Researcher: The binder covers a mostly helical, arginine-rich patch on a MerR DNA-binding transcriptional regulator from Actinomycetota.

The target sequence is: MDETGKLLQIGDVAERVGLSLRTVRYYEEQGLLTPESRTAGGFRLFSELQVDRLALIKQMKPLGFTIQEMRELLDARDQLQAAGPDARAAARELLSRYADDAAKRCAKLQEQLRQAEGLADQLRAEAG

The starting minibinder, 63 residues long, is: SKKREKLRKKLIPLLKEFLKNNPESEDAEIARYILKKLISEGEGATDDSIEWGADFIKEVMFQ

How do they meet?

Modeller: Every structure and outcome here is computed, not measured. From binder helix 2, Asp27 forms a salt bridge with target Arg22, while Ile30 and Tyr33 lie against target Tyr26. From helix 3, Trp52 covers target Arg25, Tyr26 and Glu29, and Phe56, Glu59 and Val60 gather around target Arg22. Both chains have a Glu29.

Researcher: I'm deciding whether to order the binder's Trp52→Phe/Phe56→Met candidate. Does it bind better or worse than the start?

Modeller: Better, by prediction, so it becomes the working design. Phe52 keeps the tryptophan's partners and adds target Arg22, which Met56 also touches, as Phe56 does in the start. The smaller ring at 52 may fit more comfortably, but the two swaps aren't separated here.

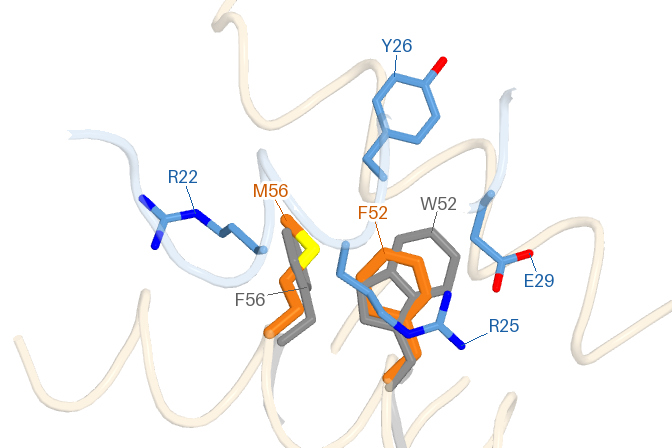
Trp52→Phe/Phe56→Met, with old side chains gray, new ones orange, and target Arg22, Arg25, Tyr26 and Glu29 blue. Throughout, dashed lines are the polar contacts of just the one model drawn; a bond that most other predictions lack is treated as absent in the text.

Researcher: Would Gly53→Ala help or hurt the interaction?

Modeller: Neither, really, in the model. This helix 3 position makes no lasting contact with the target as either residue. Alanine generally suits helices better than glycine, but no benefit shows here, and the working design stays.

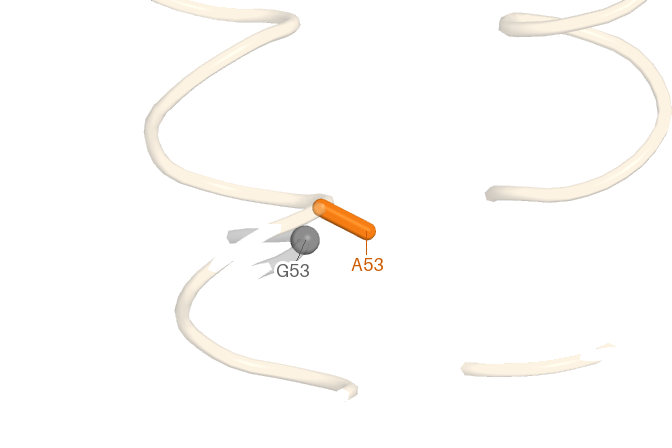
Gly53→Ala, with no target residue near enough to draw.

Researcher: What's your verdict on Arg4→Lys: a help, a hindrance or neither?

Modeller: Neither, as predicted. One positive side chain replaces another in helix 1, and neither engages the target steadily. The binder keeps Arg4.

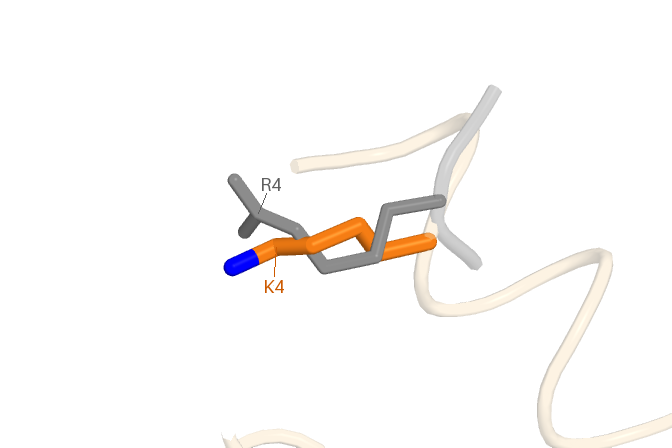
Arg4→Lys, with no target residue within drawing range.

Researcher: Where does Glu29→Phe/Glu59→Gln land relative to the working design?

Modeller: Far below it, with no reliable bound arrangement predicted. Binder Glu29 hydrogen-bonds to target Tyr26 and pairs with target Lys61, while binder Glu59 holds both the charged group and the backbone of target Arg22. Removing two negative charges that face positive partners probably contributes.

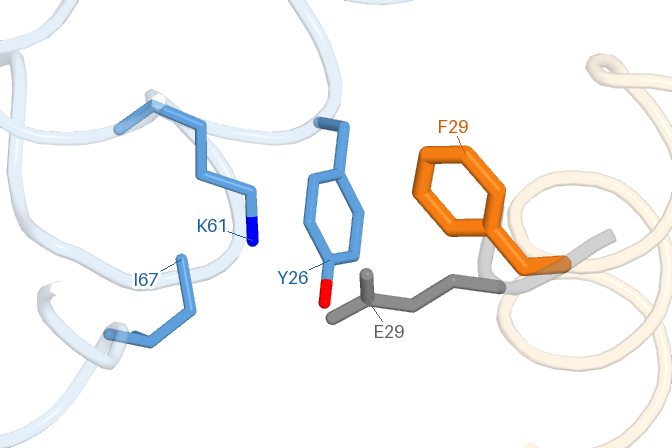
Glu29→Phe beside target Tyr26, Lys61 and Ile67.

Researcher: Is Glu29→Trp on its own bad news for binding?

Modeller: Yes, predicted binding suffers badly, and the binder's placement becomes uncertain. Tryptophan is bulky and cannot replace the salt bridge from helix 2 to target Lys61. I infer that this site prefers a polar, acidic partner, despite the aromatic target Tyr26 beside it.

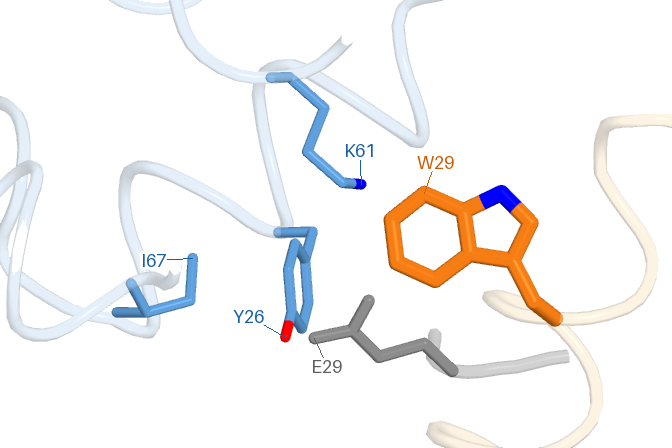
Glu29→Trp beside target Tyr26, Lys61 and Ile67.

Researcher: Would Tyr33→Glu outcompete the working design?

Modeller: No, it is expected to lose heavily, and no dependable complex emerges. Binder Tyr33 rests against target Tyr26 and Glu29 and hydrogen-bonds to the latter. Glutamate removes the ring and would put a negative charge beside that acidic partner, plausibly repelling it.

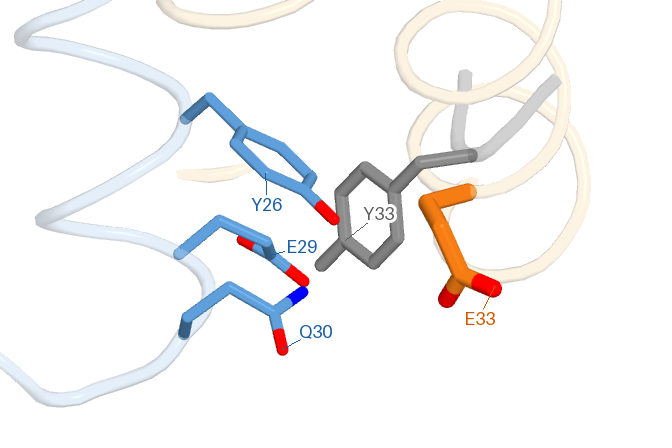
Tyr33→Glu with target Tyr26, Glu29 and Gln30.

Researcher: If I order Glu29→Tyr/Phe52→Ala, should I expect better or worse binding?

Modeller: Much worse, according to the model, which cannot settle on a placement. The binder gives up the charge facing target Lys61, and alanine is too short to cover target Arg22, Arg25, Tyr26 and Glu29 as Phe52 does. Either loss could matter.

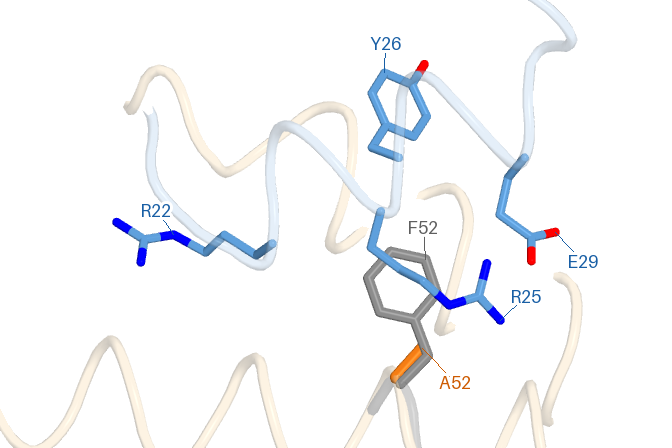
Phe52→Ala laid onto the earlier design's pose, with target Arg22, Arg25, Tyr26 and Glu29.

Researcher: Does Asp27→Trp/Glu59→Trp help or hurt?

Modeller: It hurts predicted binding severely. These two acids reach target Arg22 from helices 2 and 3, each making a salt bridge. Tryptophan can stack against arginine, but two large rings apparently cannot substitute for the charges. The modelled complex is too uncertain to show where they go.

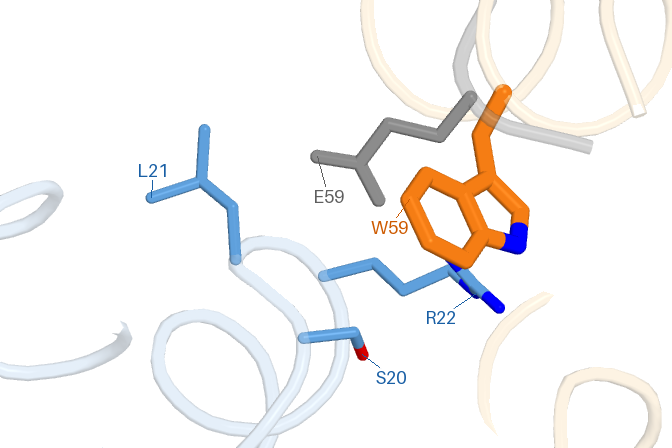
Glu59→Trp laid onto the earlier design's pose, with target Ser20, Leu21 and Arg22.

Researcher: Is Asp27→Gly/Met56→Phe a help, a hindrance or neither?

Modeller: A hindrance, by prediction. Phe56 touches target Arg22 just as methionine does, but Gly27 loses the aspartate's packing and salt bridge there, and binder Phe52 also loses touch with that arginine. The missing charge is a reasonable suspect, though this pair doesn't isolate it.

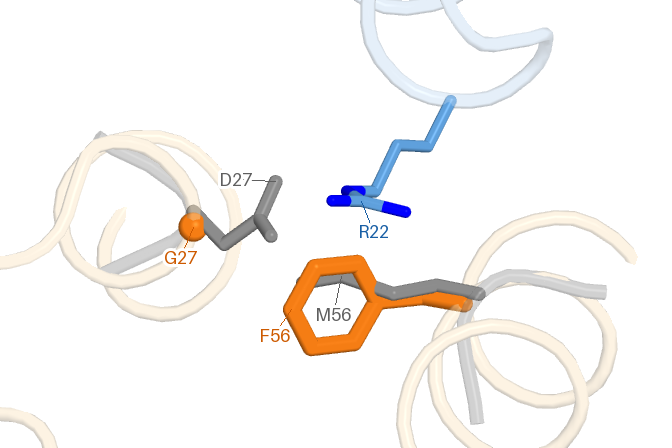
Asp27→Gly/Met56→Phe around target Arg22.

Researcher: Where does Asp48→Thr/Glu59→Tyr stand against the working design?

Modeller: Far below it in the predictions, without a trustworthy bound structure. In helix 3, Asp48 pairs with target Arg44 on a strand, and Glu59 with target Arg22. The replacements can hydrogen-bond but carry no charge, so the helix probably loses two widely spaced anchors.

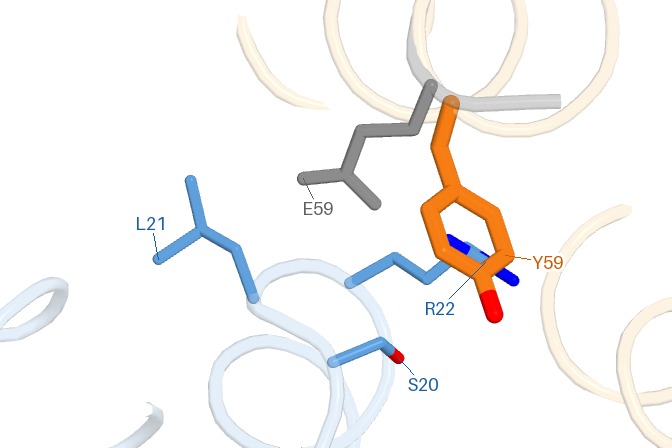
Glu59→Tyr laid onto the earlier design's pose, with target Ser20, Leu21 and Arg22.

Researcher: Plainly, is Asp27→Glu/Glu59→Gly bad news?

Modeller: Yes, computed binding drops. Glu27 keeps the negative charge yet finds no steady partner, and Gly59 only grazes target Arg22. Binder Val60 also loses that arginine, and a new backbone hydrogen bond between binder Asp48 and target Arg25 doesn't compensate. Side-chain length seems to matter alongside charge.

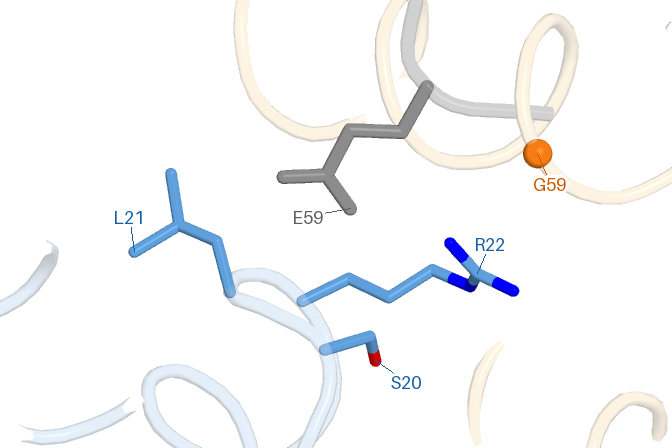
Glu59→Gly near target Ser20, Leu21 and Arg22.

Researcher: Would Ile30→Leu/Met56→Gln beat the working design to the target?

Modeller: No, it is predicted to lose by a wide margin, with its placement unresolved. Ile30 fits against target Arg22 and Tyr26, and Met56 against the same arginine. Leucine branches differently and glutamine is more polar, so either might disturb that nonpolar packing.

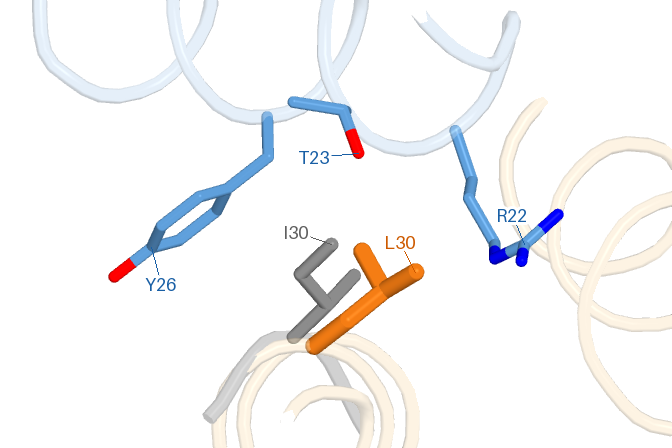
Ile30→Leu laid onto the earlier design's pose, with target Arg22, Thr23 and Tyr26.

Researcher: I'm weighing an order for Lys3→Glu/Tyr33→Ser. Better or worse?

Modeller: Worse; modelled binding falls. Position 3, in helix 1, has no stable target contact either way. Ser33 still touches target Tyr26 and hydrogen-bonds to target Gln30, but gives up target Glu29. Binder Glu59 also loses its bond to the backbone of target Arg22. The missing ring is the likelier cause, although an indirect effect of the charge reversal remains possible.

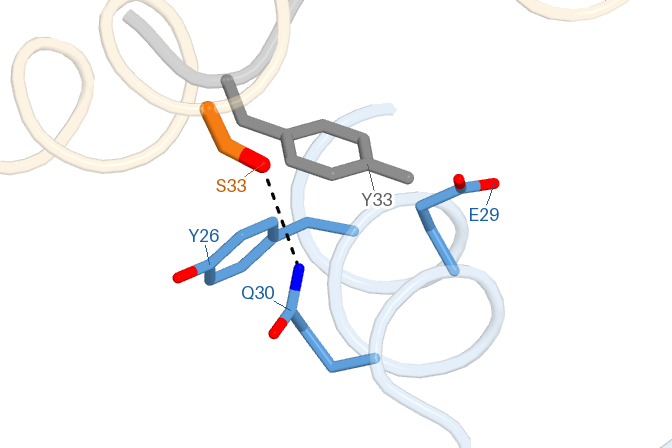
Tyr33→Ser with target Tyr26, Glu29 and Gln30.

Researcher: Would Gly53→Ala/Met56→Phe help or hurt?

Modeller: Help, the predictions say, and both join Phe52 in the working design. Ala53 makes no steady target contact, and Phe56 takes over the packing against target Arg22. Binder Glu59 gains a hydrogen bond to the backbone of target Leu21, while Phe52 loses contact with target Arg22. Since Gly53→Ala alone is neutral, the restored ring may be responsible, perhaps together with alanine. That also strengthens the suspicion against Asp27→Gly earlier.

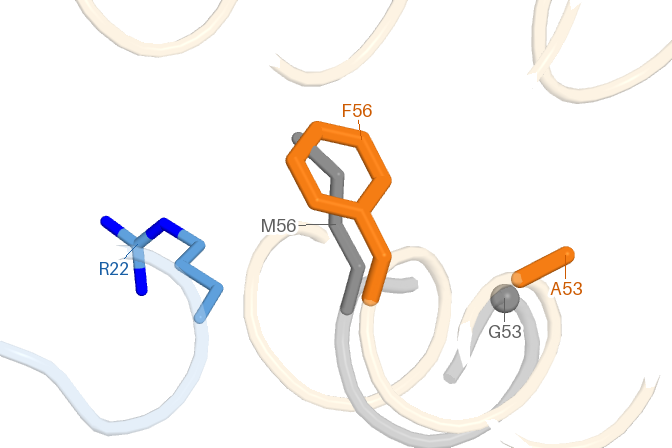
Gly53→Ala/Met56→Phe with target Arg22.

Researcher: Your verdict on Asp48→Tyr/Glu59→Tyr?

Modeller: A major hindrance in the model, which finds no convincing complex. Asp48 now pairs with target Arg25 and Arg44, although it also sits near the like charge of target Glu29. Glu59 pairs with target Arg22 and bonds to the backbone there and at target Leu21. Bulky, neutral tyrosines probably sacrifice much more attraction than they relieve repulsion.

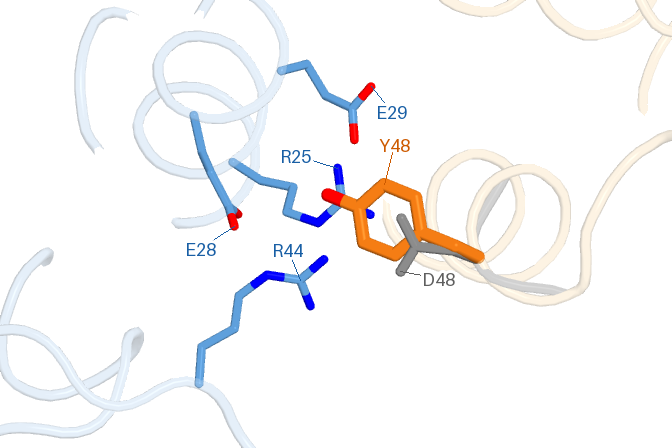
Asp48→Tyr laid onto the earlier design's pose, with target Arg25, Glu28, Glu29 and Arg44.

Researcher: Where does Phe52→Val land?

Modeller: Far below the working design, by prediction, and its bound position is unclear. Phe52 spans target Arg25, Tyr26 and Glu29. Valine is also hydrophobic, but it is shorter and less suited to helices, which suggests that this site needs the reach and flat face of a ring.

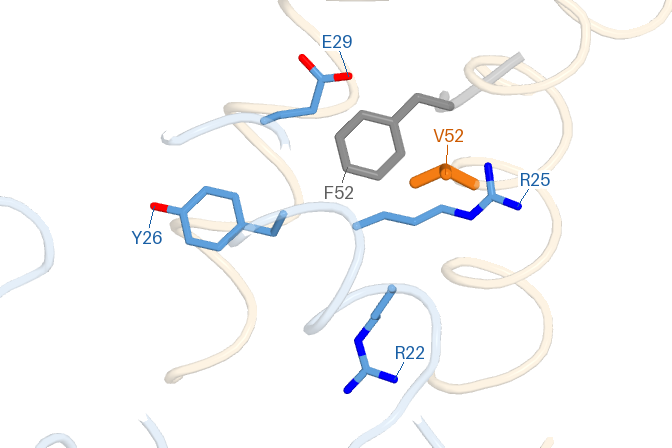
Phe52→Val with target Arg22, Arg25, Tyr26 and Glu29.

Researcher: Is Tyr33→His/Phe52→Trp bad news for binding?

Modeller: Yes, predicted binding falls sharply. Both new rings keep the old packing partners, but the hydrogen bond from position 33 moves from target Glu29 to target Gln30, and binder Glu59 loses its bond to the backbone of target Leu21. Meanwhile, binder Lys37 gains packing against target Glu29, and binder Asp48 no longer sits close to that like charge. These mixed changes don't explain so large a drop.

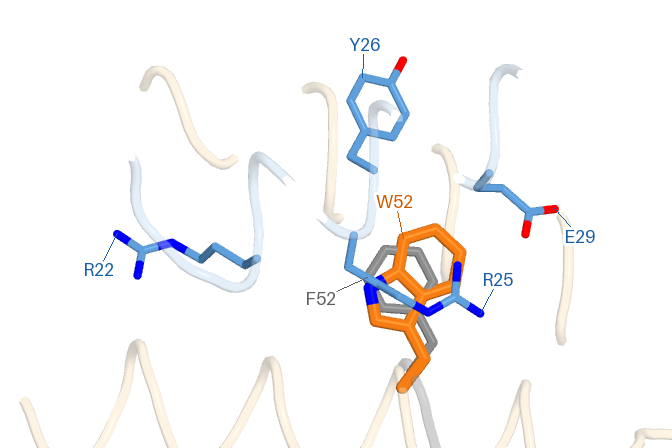
Phe52→Trp with target Arg22, Arg25, Tyr26 and Glu29.

Researcher: Would Glu29→Asp/Lys37→Met outcompete the working design?

Modeller: No, it is expected to lose. The shorter Asp29 only brushes target Tyr26, losing the hydrogen bond there and the salt bridge to target Lys61. Neutral Met37 scarcely meets target Glu29, the lysine's salt-bridge partner. Helix 2 thus loses two charge pairs, which likely accounts for the decline.

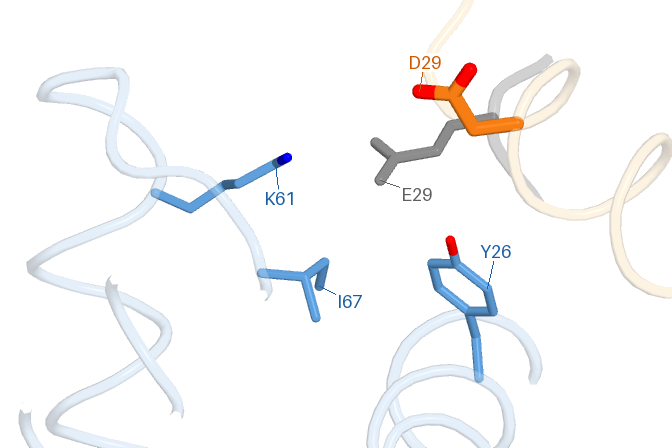
Glu29→Asp beside target Tyr26, Lys61 and Ile67.

Researcher: Before I decide on ordering Asp55→Leu, does it bind better or worse?

Modeller: Better; predicted binding improves, and the swap is kept. Asp55, in helix 3, has no steady target partner, whereas leucine nestles against target Leu21 and Arg25. Binder Phe52 also regains target Arg22. Leucine probably extends the nonpolar interface by meeting another leucine and the hydrocarbon stem of an arginine.

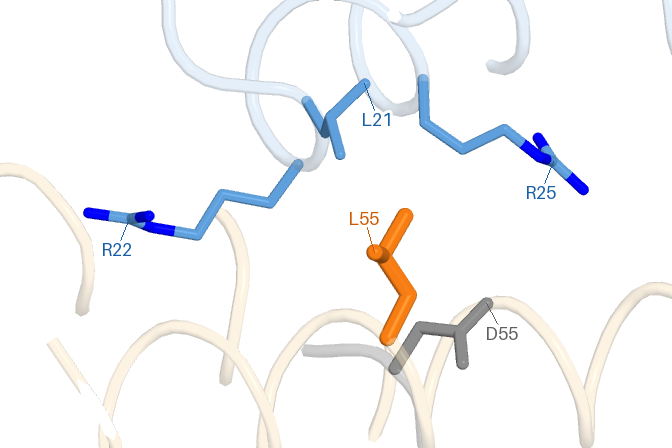
Asp55→Leu with target Leu21, Arg22 and Arg25.

Researcher: Which design comes out best overall?

Modeller: The one carrying Trp52→Phe/Gly53→Ala/Asp55→Leu, with position 56 back at its original phenylalanine. It is predicted to bind far better than the start, and its interface is modelled with confidence.

Its sequence is: SKKREKLRKKLIPLLKEFLKNNPESEDAEIARYILKKLISEGEGATDDSIEFAALFIKEVMFQ

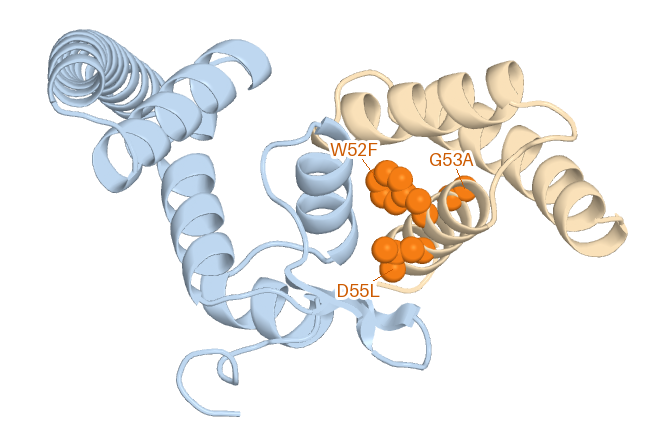
The final complex, with the target pale blue, the binder pale orange, and the side chains from Trp52→Phe/Gly53→Ala/Asp55→Leu as orange spheres.

Researcher: So what does this target want from a binder?

Modeller: The predictions favor a closely fitted nonpolar center bordered by complementary charges. Target Arg22 is the hub: binder Asp27 and Glu59 pair with it, while Ile30, Phe52, Phe56 and Val60 pack around it. Glu59 also holds the backbone of target Leu21 and Arg22. Binder Asp48 meets target Arg25, Arg38 and Arg44, binder Glu29 reaches target Tyr26 and Lys61, and binder Lys37 pairs with target Glu29.

For shape, they favor phenylalanine at binder position 52, leucine at 55, and tyrosine at 33, whose ring packs against target Tyr26 while its hydroxyl can bond to target Glu29. They disfavor aromatics at binder position 29, small side chains at 52 and an acid at 33. Candidates that replace the acids at 27, 48 or 59, or make the seemingly mild Glu29→Asp or Ile30→Leu swaps, are also predicted to fare worse, though that evidence comes only from paired swaps.